Mutating a minibinder against a Flavobacterium antitoxin-like protein

A tryptophan was the landmark of this site, set on a helix between an acidic turn and a proline-containing loop. It belonged to the target, an antitoxin Xre/MbcA/ParS-like toxin-binding domain-containing protein from Flavobacterium. All structures and binding effects described here were predicted by computation, and none was measured.

Target sequence: MEERLEDSGLEVHEPAAVYNYMQTRLPDFNFMERLYNLVSLTEDTLAYWLSITPKTIRTYRKNRDLKLKANTKEQIVMLLLLYKHGEELFGDVKTFESWLAAPNISLGGVAPQQFLNTVNGIRLIDNKLTALAFGENA

Starting binder sequence: DEFRRKQGQLRAIMAKQRVLRKAVLENKAKYRAAKKANSPEAEGILQKINELKRQQDGYAPKFFAIYGSMQ

Folding the sequences together gives this model.
Amino acid sequence: MEERLEDSGLEVHEPAAVYNYMQTRLPDFNFMERLYNLVSLTEDTLAYWLSITPKTIRTYRKNRDLKLKANTKEQIVMLLLLYKHGEELFGDVKTFESWLAAPNISLGGVAPQQFLNTVNGIRLIDNKLTALAFGENA
Amino acid sequence: DEFRRKQGQLRAIMAKQRVLRKAVLENKAKYRAAKKANSPEAEGILQKINELKRQQDGYAPKFFAIYGSMQ
Repeated sequence: MEERLEDSGLEVHEPAAVYNYMQTRLPDFNFMERLYNLVSLTEDTLAYWLSITPKTIRTYRKNRDLKLKANTKEQIVMLLLLYKHGEELFGDVKTFESWLAAPNISLGGVAPQQFLNTVNGIRLIDNKLTALAFGENA
Repeated sequence: DEFRRKQGQLRAIMAKQRVLRKAVLENKAKYRAAKKANSPEAEGILQKINELKRQQDGYAPKFFAIYGSMQ
């Protein structure tokens, strides 16, 4: 029975737990596939987050023996955890993505999705989700 | 005022989406059990899941429009 990331209890702000989860027996290809199938924004947006081209994404998706650099795998795991948090808060991935895509005054008019190309940016946006959950402006 | 009204609308959409998500997860569990048992009920459960997901898809553009208008 495959253990799902979303059932793990892991959160974006738990770096040791994220690192330990990265040591799972799940192949790198499966992490990439989970993220690709979860994100419904554009392929260009996903490529931007991972600092690769859309062509490289397509190449990765054809390679069942895919080996990702540790920082790329960390980025993917952090994005999966961010999406878990967003789905729990908004009830729906596409509704969460509507929030990610909308310009945000508290971010200087930049959409949250623009910050997701770094681990620190993902943490910043996850902190905004936490603030929103407690009734704060985010 | 208008800002508070829009905040209430967004909270209502999120609450509705959470209710729909719970129903989807419950029906997915029923679907897996029905498929394992080769039950003829599996198809009806799958149709229910698809209907619930279509309802969720209807709310996402509404959220974007309201939230975008507040920014």

The tryptophan was target W99. The 71-residue binder laid its first helix along target residues E87 to T95, while its second ran from G91 past W99 toward the loop at P103 to I105. Each round mutated the best design so far, the parent, and was judged against it.

Round 1 combined Q17->M, A60->G, F63->V and M70->F, and ranked far lower. No reliable binding pose emerged. In the parent, Q17 had hydrogen-bonded to target D92 and T95, which methionine's side chain could not replicate, and F63 had rested against target F90, T95 and W99, a broad surface for valine to cover. Either loss could have contributed, as could a helix-loosening glycine.

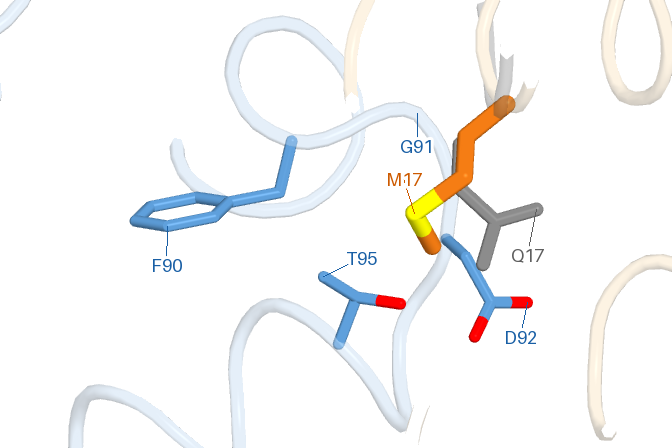
Q17->M overlaid on the parent's pose near target F90, G91, D92 and T95, with the old side chain gray, the new one orange and target residues blue. Dashes in these pictures mark polar contacts in a single prediction; the discussion ignores those that don't recur across predictions.

Round 2 made the single mutation D57->F, and predicted binding was greatly reduced. Binder D57, on the second helix, had formed a salt bridge with target K94. Phenylalanine offered the lysine no countercharge, and the variant could not be placed with confidence, suggesting that this ion pair helped locate the helix.

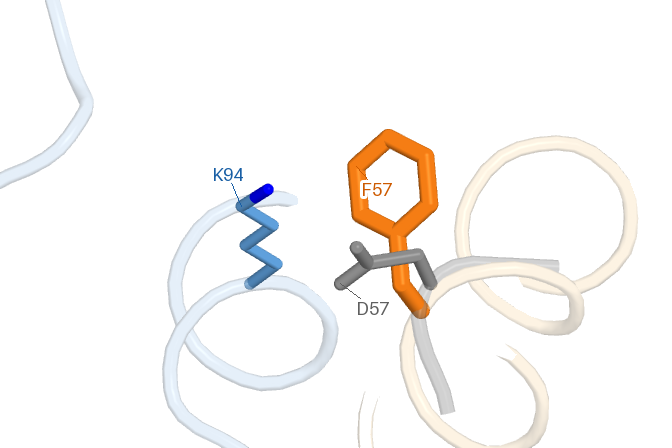
D57->F overlaid on the parent's pose beside target K94.

In round 3, M14->F with Y67->I ranked far below the parent. The binding mode became uncertain. Binder M14 had nestled against target L89 and F90, while Y67 had hydrogen-bonded to target W99, N104 and the A138 backbone. Isoleucine lacked tyrosine's hydroxyl and ring, and phenylalanine was less adaptable than methionine, so either mutation might have been responsible.

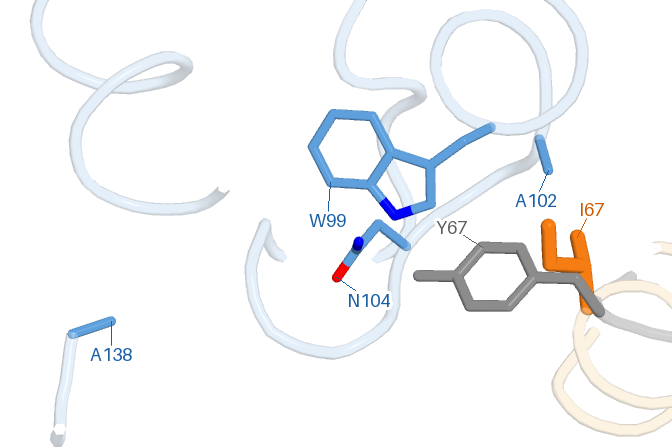
Y67->I with target W99, A102, N104 and A138.

Round 4 brought Q17->T, Y67->F, M70->F and Q71->K, which together were predicted to impair binding severely. No convincing complex was found. Phenylalanine kept the ring at binder position 67 but removed the hydroxyl facing target W99 and N104. Terminal Q71 had bonded to the backbone of target I105, a residue M70 only grazed. Several polar contacts were put at risk together, and their costs could not be separated.

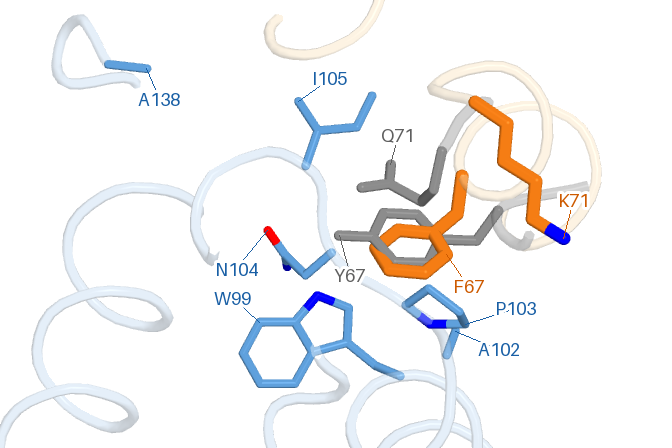
Y67->F and Q71->K among target W99, P103, N104 and I105.

With Q17->F, R21->E, F63->M and Q71->H in round 5, predicted affinity decreased sharply. The variant had no dependable pose. Binder R21, on the first helix, had paired with target E87, so glutamate would have replaced attraction with repulsion. A ring at 17 also could not supply the hydrogen bonds to target D92 and T95. Both were plausible causes, though neither was isolated.

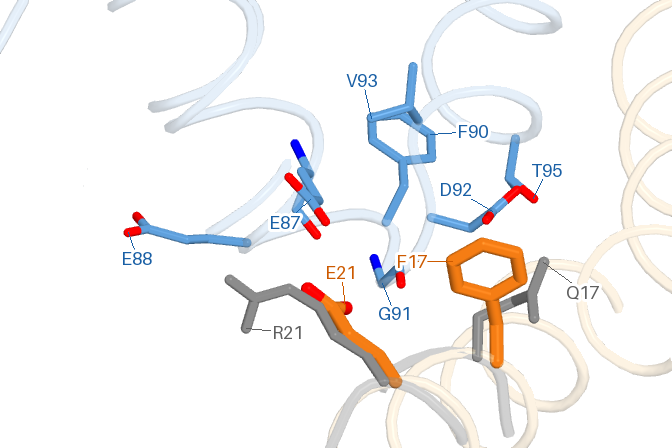
R21->E and Q17->F overlaid on the parent's pose near target E87, E88, D92 and T95.

Round 6 paired F63->L with F64->S and ranked much lower. These neighboring rings on the binder's second helix had covered target F90, T95 and W99 on one side and S98, A101 and A102 on the other. Shrinking both, and making one polar, probably removed too much hydrophobic surface, and the docking became unreliable.

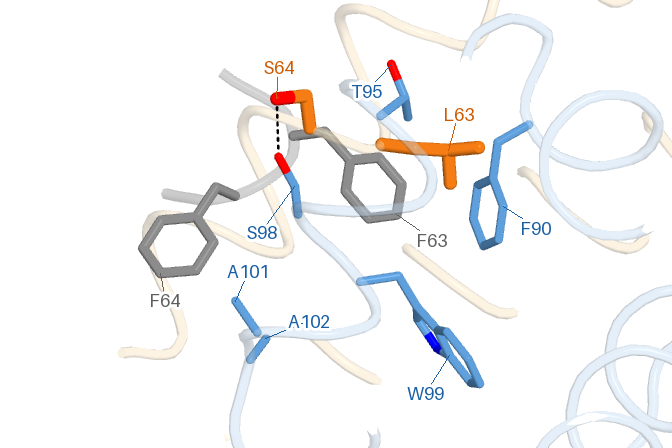
F63->L and F64->S facing target F90, T95, S98, W99 and A102.

A60->L, alone in round 7, was predicted to impair binding. Leucine still touched target K94 and T95, but alanine's backbone hydrogen bond to target S98 disappeared. Elsewhere, binder Q17 lost its bond to D92, F63 drew away from W99, and F64 from S98. The branched side chain seemed to have nudged the binder out of its seat.

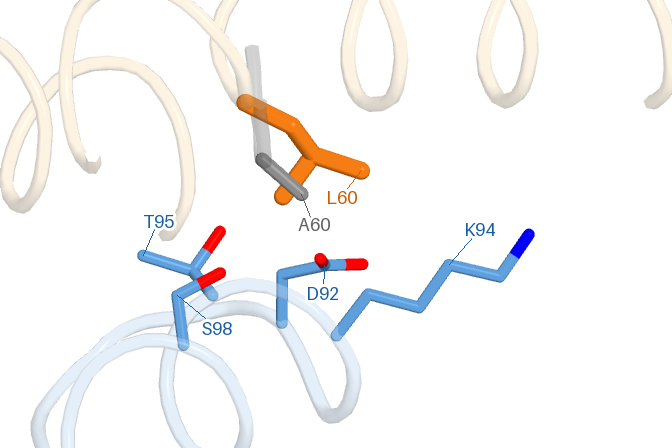
A60->L with target D92, K94, T95 and S98.

Round 8 introduced Q7->M, Q56->R, F64->G and Q71->R, and predicted binding fell steeply. No pose could be trusted. Binder Q7 had only brushed target N137, but Q56 had hydrogen-bonded to the backbone of target G91. Glycine at 64 left no side chain to cover target S98 and may have weakened the helix, although the other mutations could have shared the blame.

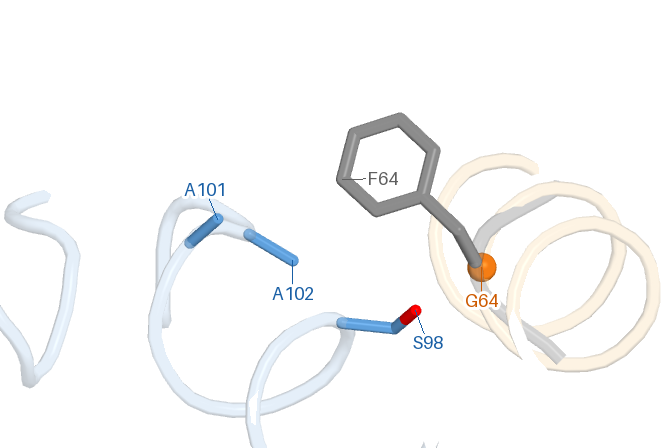
F64->G overlaid on the parent's pose beside target S98, A101 and A102.

Round 9 paired Q17->N with F64->L and ranked far higher. Asparagine kept the hydrogen bonds to target D92 and T95 and added one to the backbone of target F90, so the shorter amide appeared to suit this turn. Leucine touched only target S98, giving up A101 and A102. The new bond was the more obvious explanation, but neither mutation was tested alone. Both were carried into the new parent.

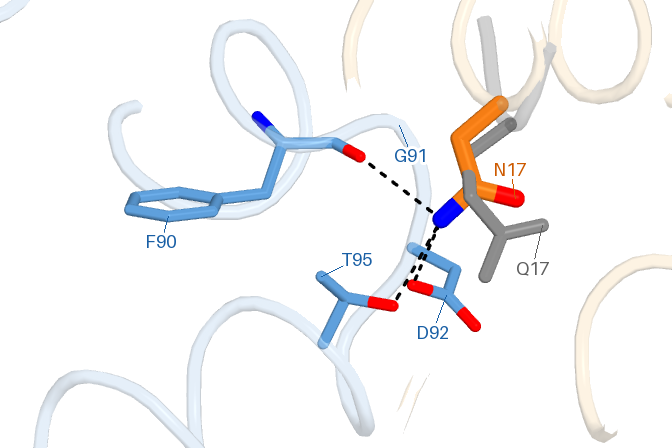
Q17->N with target F90, G91, D92 and T95.

The conservative R18->K of round 10 reduced predicted binding. Lysine still lay against target L89 but lost arginine's hydrogen bond to that residue's backbone. Since the charge was unchanged, the reach and geometry of the guanidinium group probably made the difference.

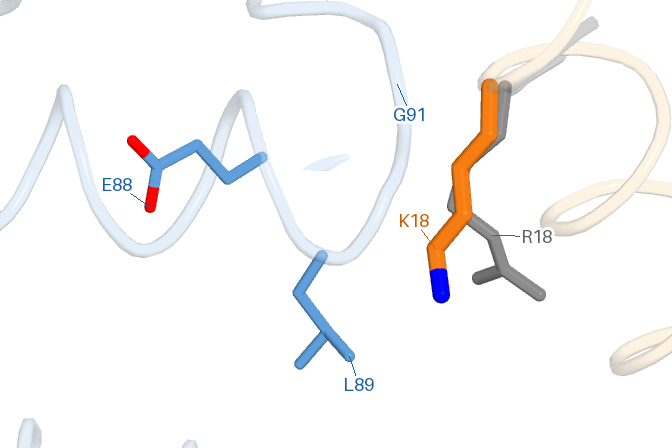
R18->K beside target E88, L89 and G91.

Round 11 combined Q56->I, Y59->M, A60->S and L64->V, and predicted affinity decreased greatly. The binder no longer docked convincingly. Isoleucine could not replace the bond from Q56 to the target G91 backbone, while Y59 had made only glancing contact with target T95. Serine and valine, opposite target K94 and S98, were also poorer helix formers than the residues they replaced, so the damage may have been cumulative.

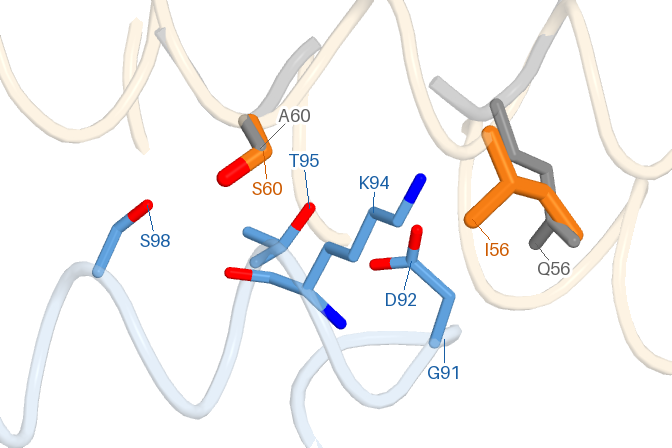
A60->S and Q56->I overlaid on the parent's pose near target G91, D92, K94, T95 and S98.

M14->A and R18->A, in round 12, ranked far beneath the parent. Binder M14 had lain against target L89, F90 and L132, and R18 had held the L89 backbone. Alanines would have stripped both hydrophobic and polar contact from one stretch of the first helix, a likely reason that no clear pose remained.

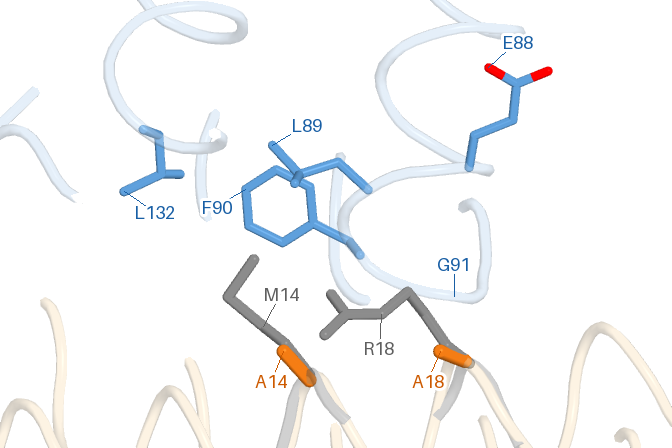
M14->A and R18->A overlaid on the parent's pose near target L89, F90 and L132.

Round 13 changed only A60->Q, and predicted binding improved. Glutamine stayed against target K94 and hydrogen-bonded to target S98, previously reached through alanine's backbone, although binder N17 lost its bond to T95. Set beside the leucine result, this suggested that a longer side chain could fit here if it was flexible and polar. This variant became the parent.

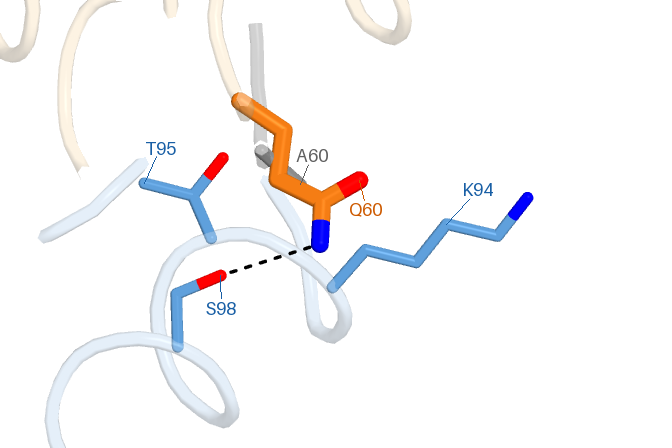
A60->Q with target K94, T95 and S98.

F63->M, the sole mutation of round 14, was predicted to impair binding severely. Methionine was still hydrophobic, yet the complex could no longer be modelled with confidence. The target patch of F90, T95 and W99 apparently needed a broad, rigid ring, consistent with the earlier variants carrying valine, leucine or methionine here.

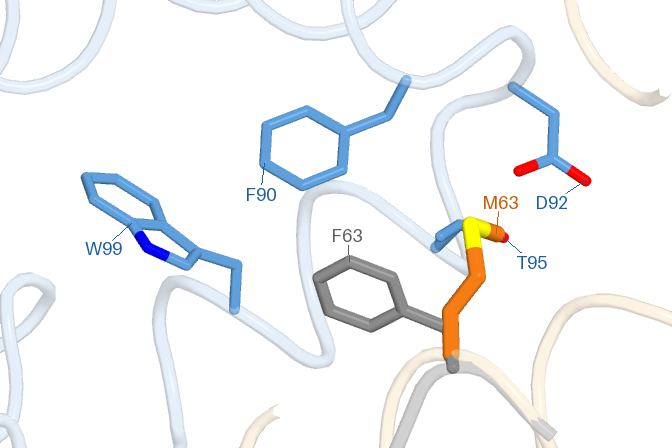
F63->M overlaid on the parent's pose near target F90, D92, T95 and W99.

Round 15 made R18->K, K28->E, Q56->H and Q60->A, and ranked far lower. Its pose was unresolved. Lysine at 18 had already been unfavorable alone, and this variant also altered the binder glutamines that bonded to target G91 and S98. Binder K28 had no consistent target contact. The drop may have reflected several losses adding up.

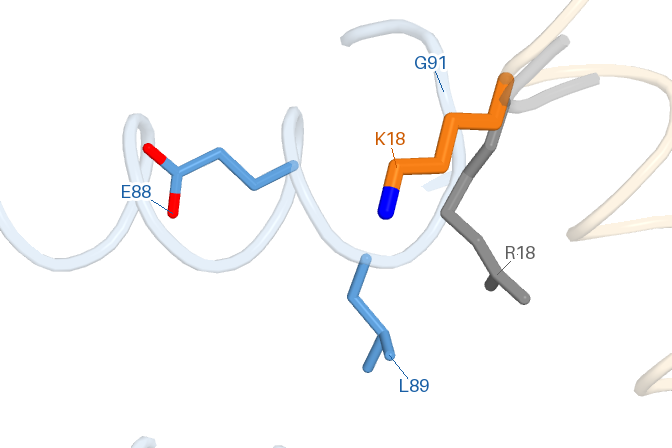
R18->K with target E88, L89 and G91.

In round 16, D1->N and L64->F greatly reduced predicted binding. No credible pose was obtained. Binder D1 had made no lasting target contact, and phenylalanine, replacing the leucine against target S98, had been accommodated in the starting design. The contacts did not explain this result, though crowding with Q60, a helical turn away, was conceivable.

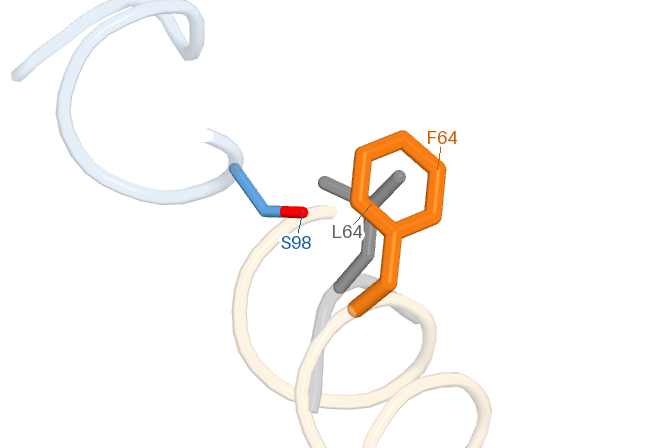
L64->F beside target S98.

Round 17 combined R21->Q, Q60->L, F63->E and Y67->F, and predicted affinity decreased steeply. The binder found no well-defined position. These mutations removed the charge paired with target E87 and the groups bonded to target S98, W99 and N104, and aimed a carboxylate at the aromatic F90 and W99. Any of these could have been costly.

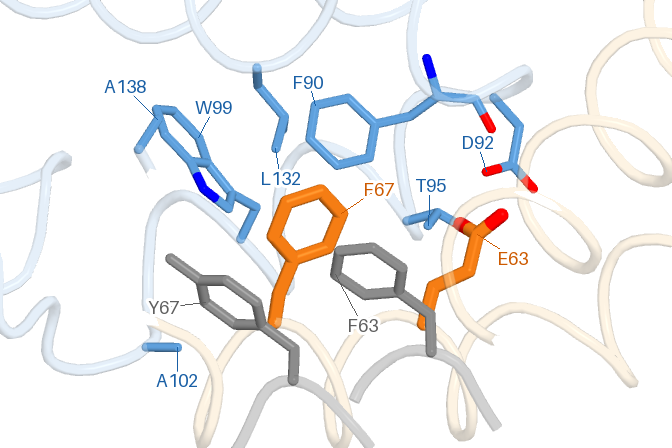
Y67->F and F63->E overlaid on the parent's pose near target F90, T95, W99 and A102.

Round 18 brought A23->P, Q60->A, P61->A and L64->F, and ranked higher. Binder A60 now touched target T95, and F64 spread across T95, S98 and W99, while F63 withdrew from T95 and W99. On the first helix, R11 gained contact with target A133 and F134, and M14 with A133, though binder F3 left target N137. Neither 23 nor 61 steadily touched the target, but removing one helical proline and adding another may have reshaped the binder, letting the restored residues at 60 and 64 sit differently. No single mutation could be credited, and all four were carried forward.

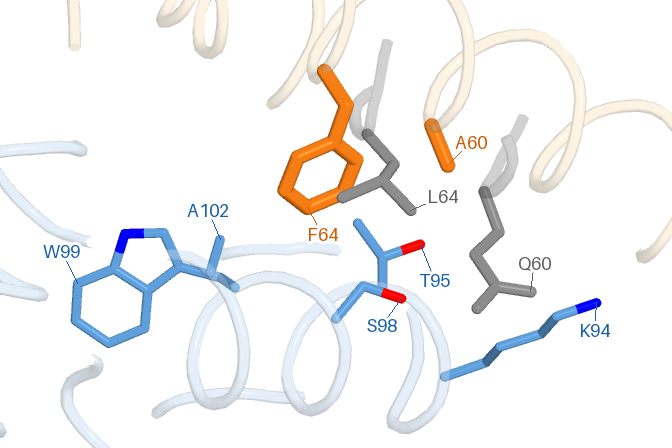
L64->F and Q60->A with target K94, T95, S98, W99 and A102.

R11->T with Q71->L, in round 19, was predicted to impair binding greatly. Threonine gained hydrogen bonds to the backbones of target L132 and G135 but lost arginine's contact with A133. Leucine leaned on target P103 and I105 without glutamine's bond to the I105 backbone. These exchanges did not clearly explain so large a drop.

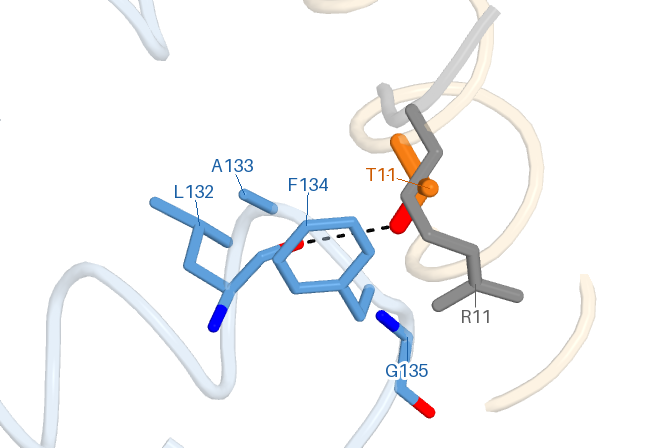
R11->T with target L132, A133, F134 and G135.

The best design overall came from round 18. It ranked far higher than the start, had a confidently predicted interface, and differed by just Q17->N, A23->P and P61->A, since positions 60 and 64 had reverted.

Final binder sequence: DEFRRKQGQLRAIMAKNRVLRKPVLENKAKYRAAKKANSPEAEGILQKINELKRQQDGYAAKFFAIYGSMQ

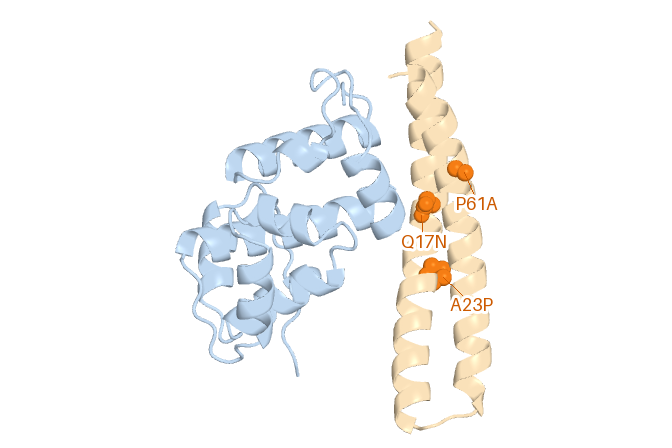
The final complex, with the target pale blue, the binder pale orange and side chains that differ from the start as orange spheres.

The predictions favored a hydrophobic center edged with well-placed polar groups. The clearest preferences, from single mutations, were for phenylalanine at binder 63 against target F90, aspartate at 57 opposite target K94, and arginine at 18 on the target L89 backbone. Position 60 accommodated alanine or glutamine better than leucine. Position 64 worked with leucine or phenylalanine, depending on the surrounding sequence.

With support only from combined mutations and modelled contacts, the predictions also favored M14 against target L89, F90 and L132, a short amide at 17 for the F90 to D92 turn, R21 opposite E87, and Y67 bonding to W99 and N104. Binder R11 lay along target A133 to G135, while Q56 and Q71 held the target backbone at G91 and I105. The changes to avoid were shrinking the hydrophobic center, removing the salt bridges, and replacing hydrogen-bonding side chains with purely hydrophobic ones. Even lysine for arginine at 18, or methionine for phenylalanine at 63, reduced predicted binding.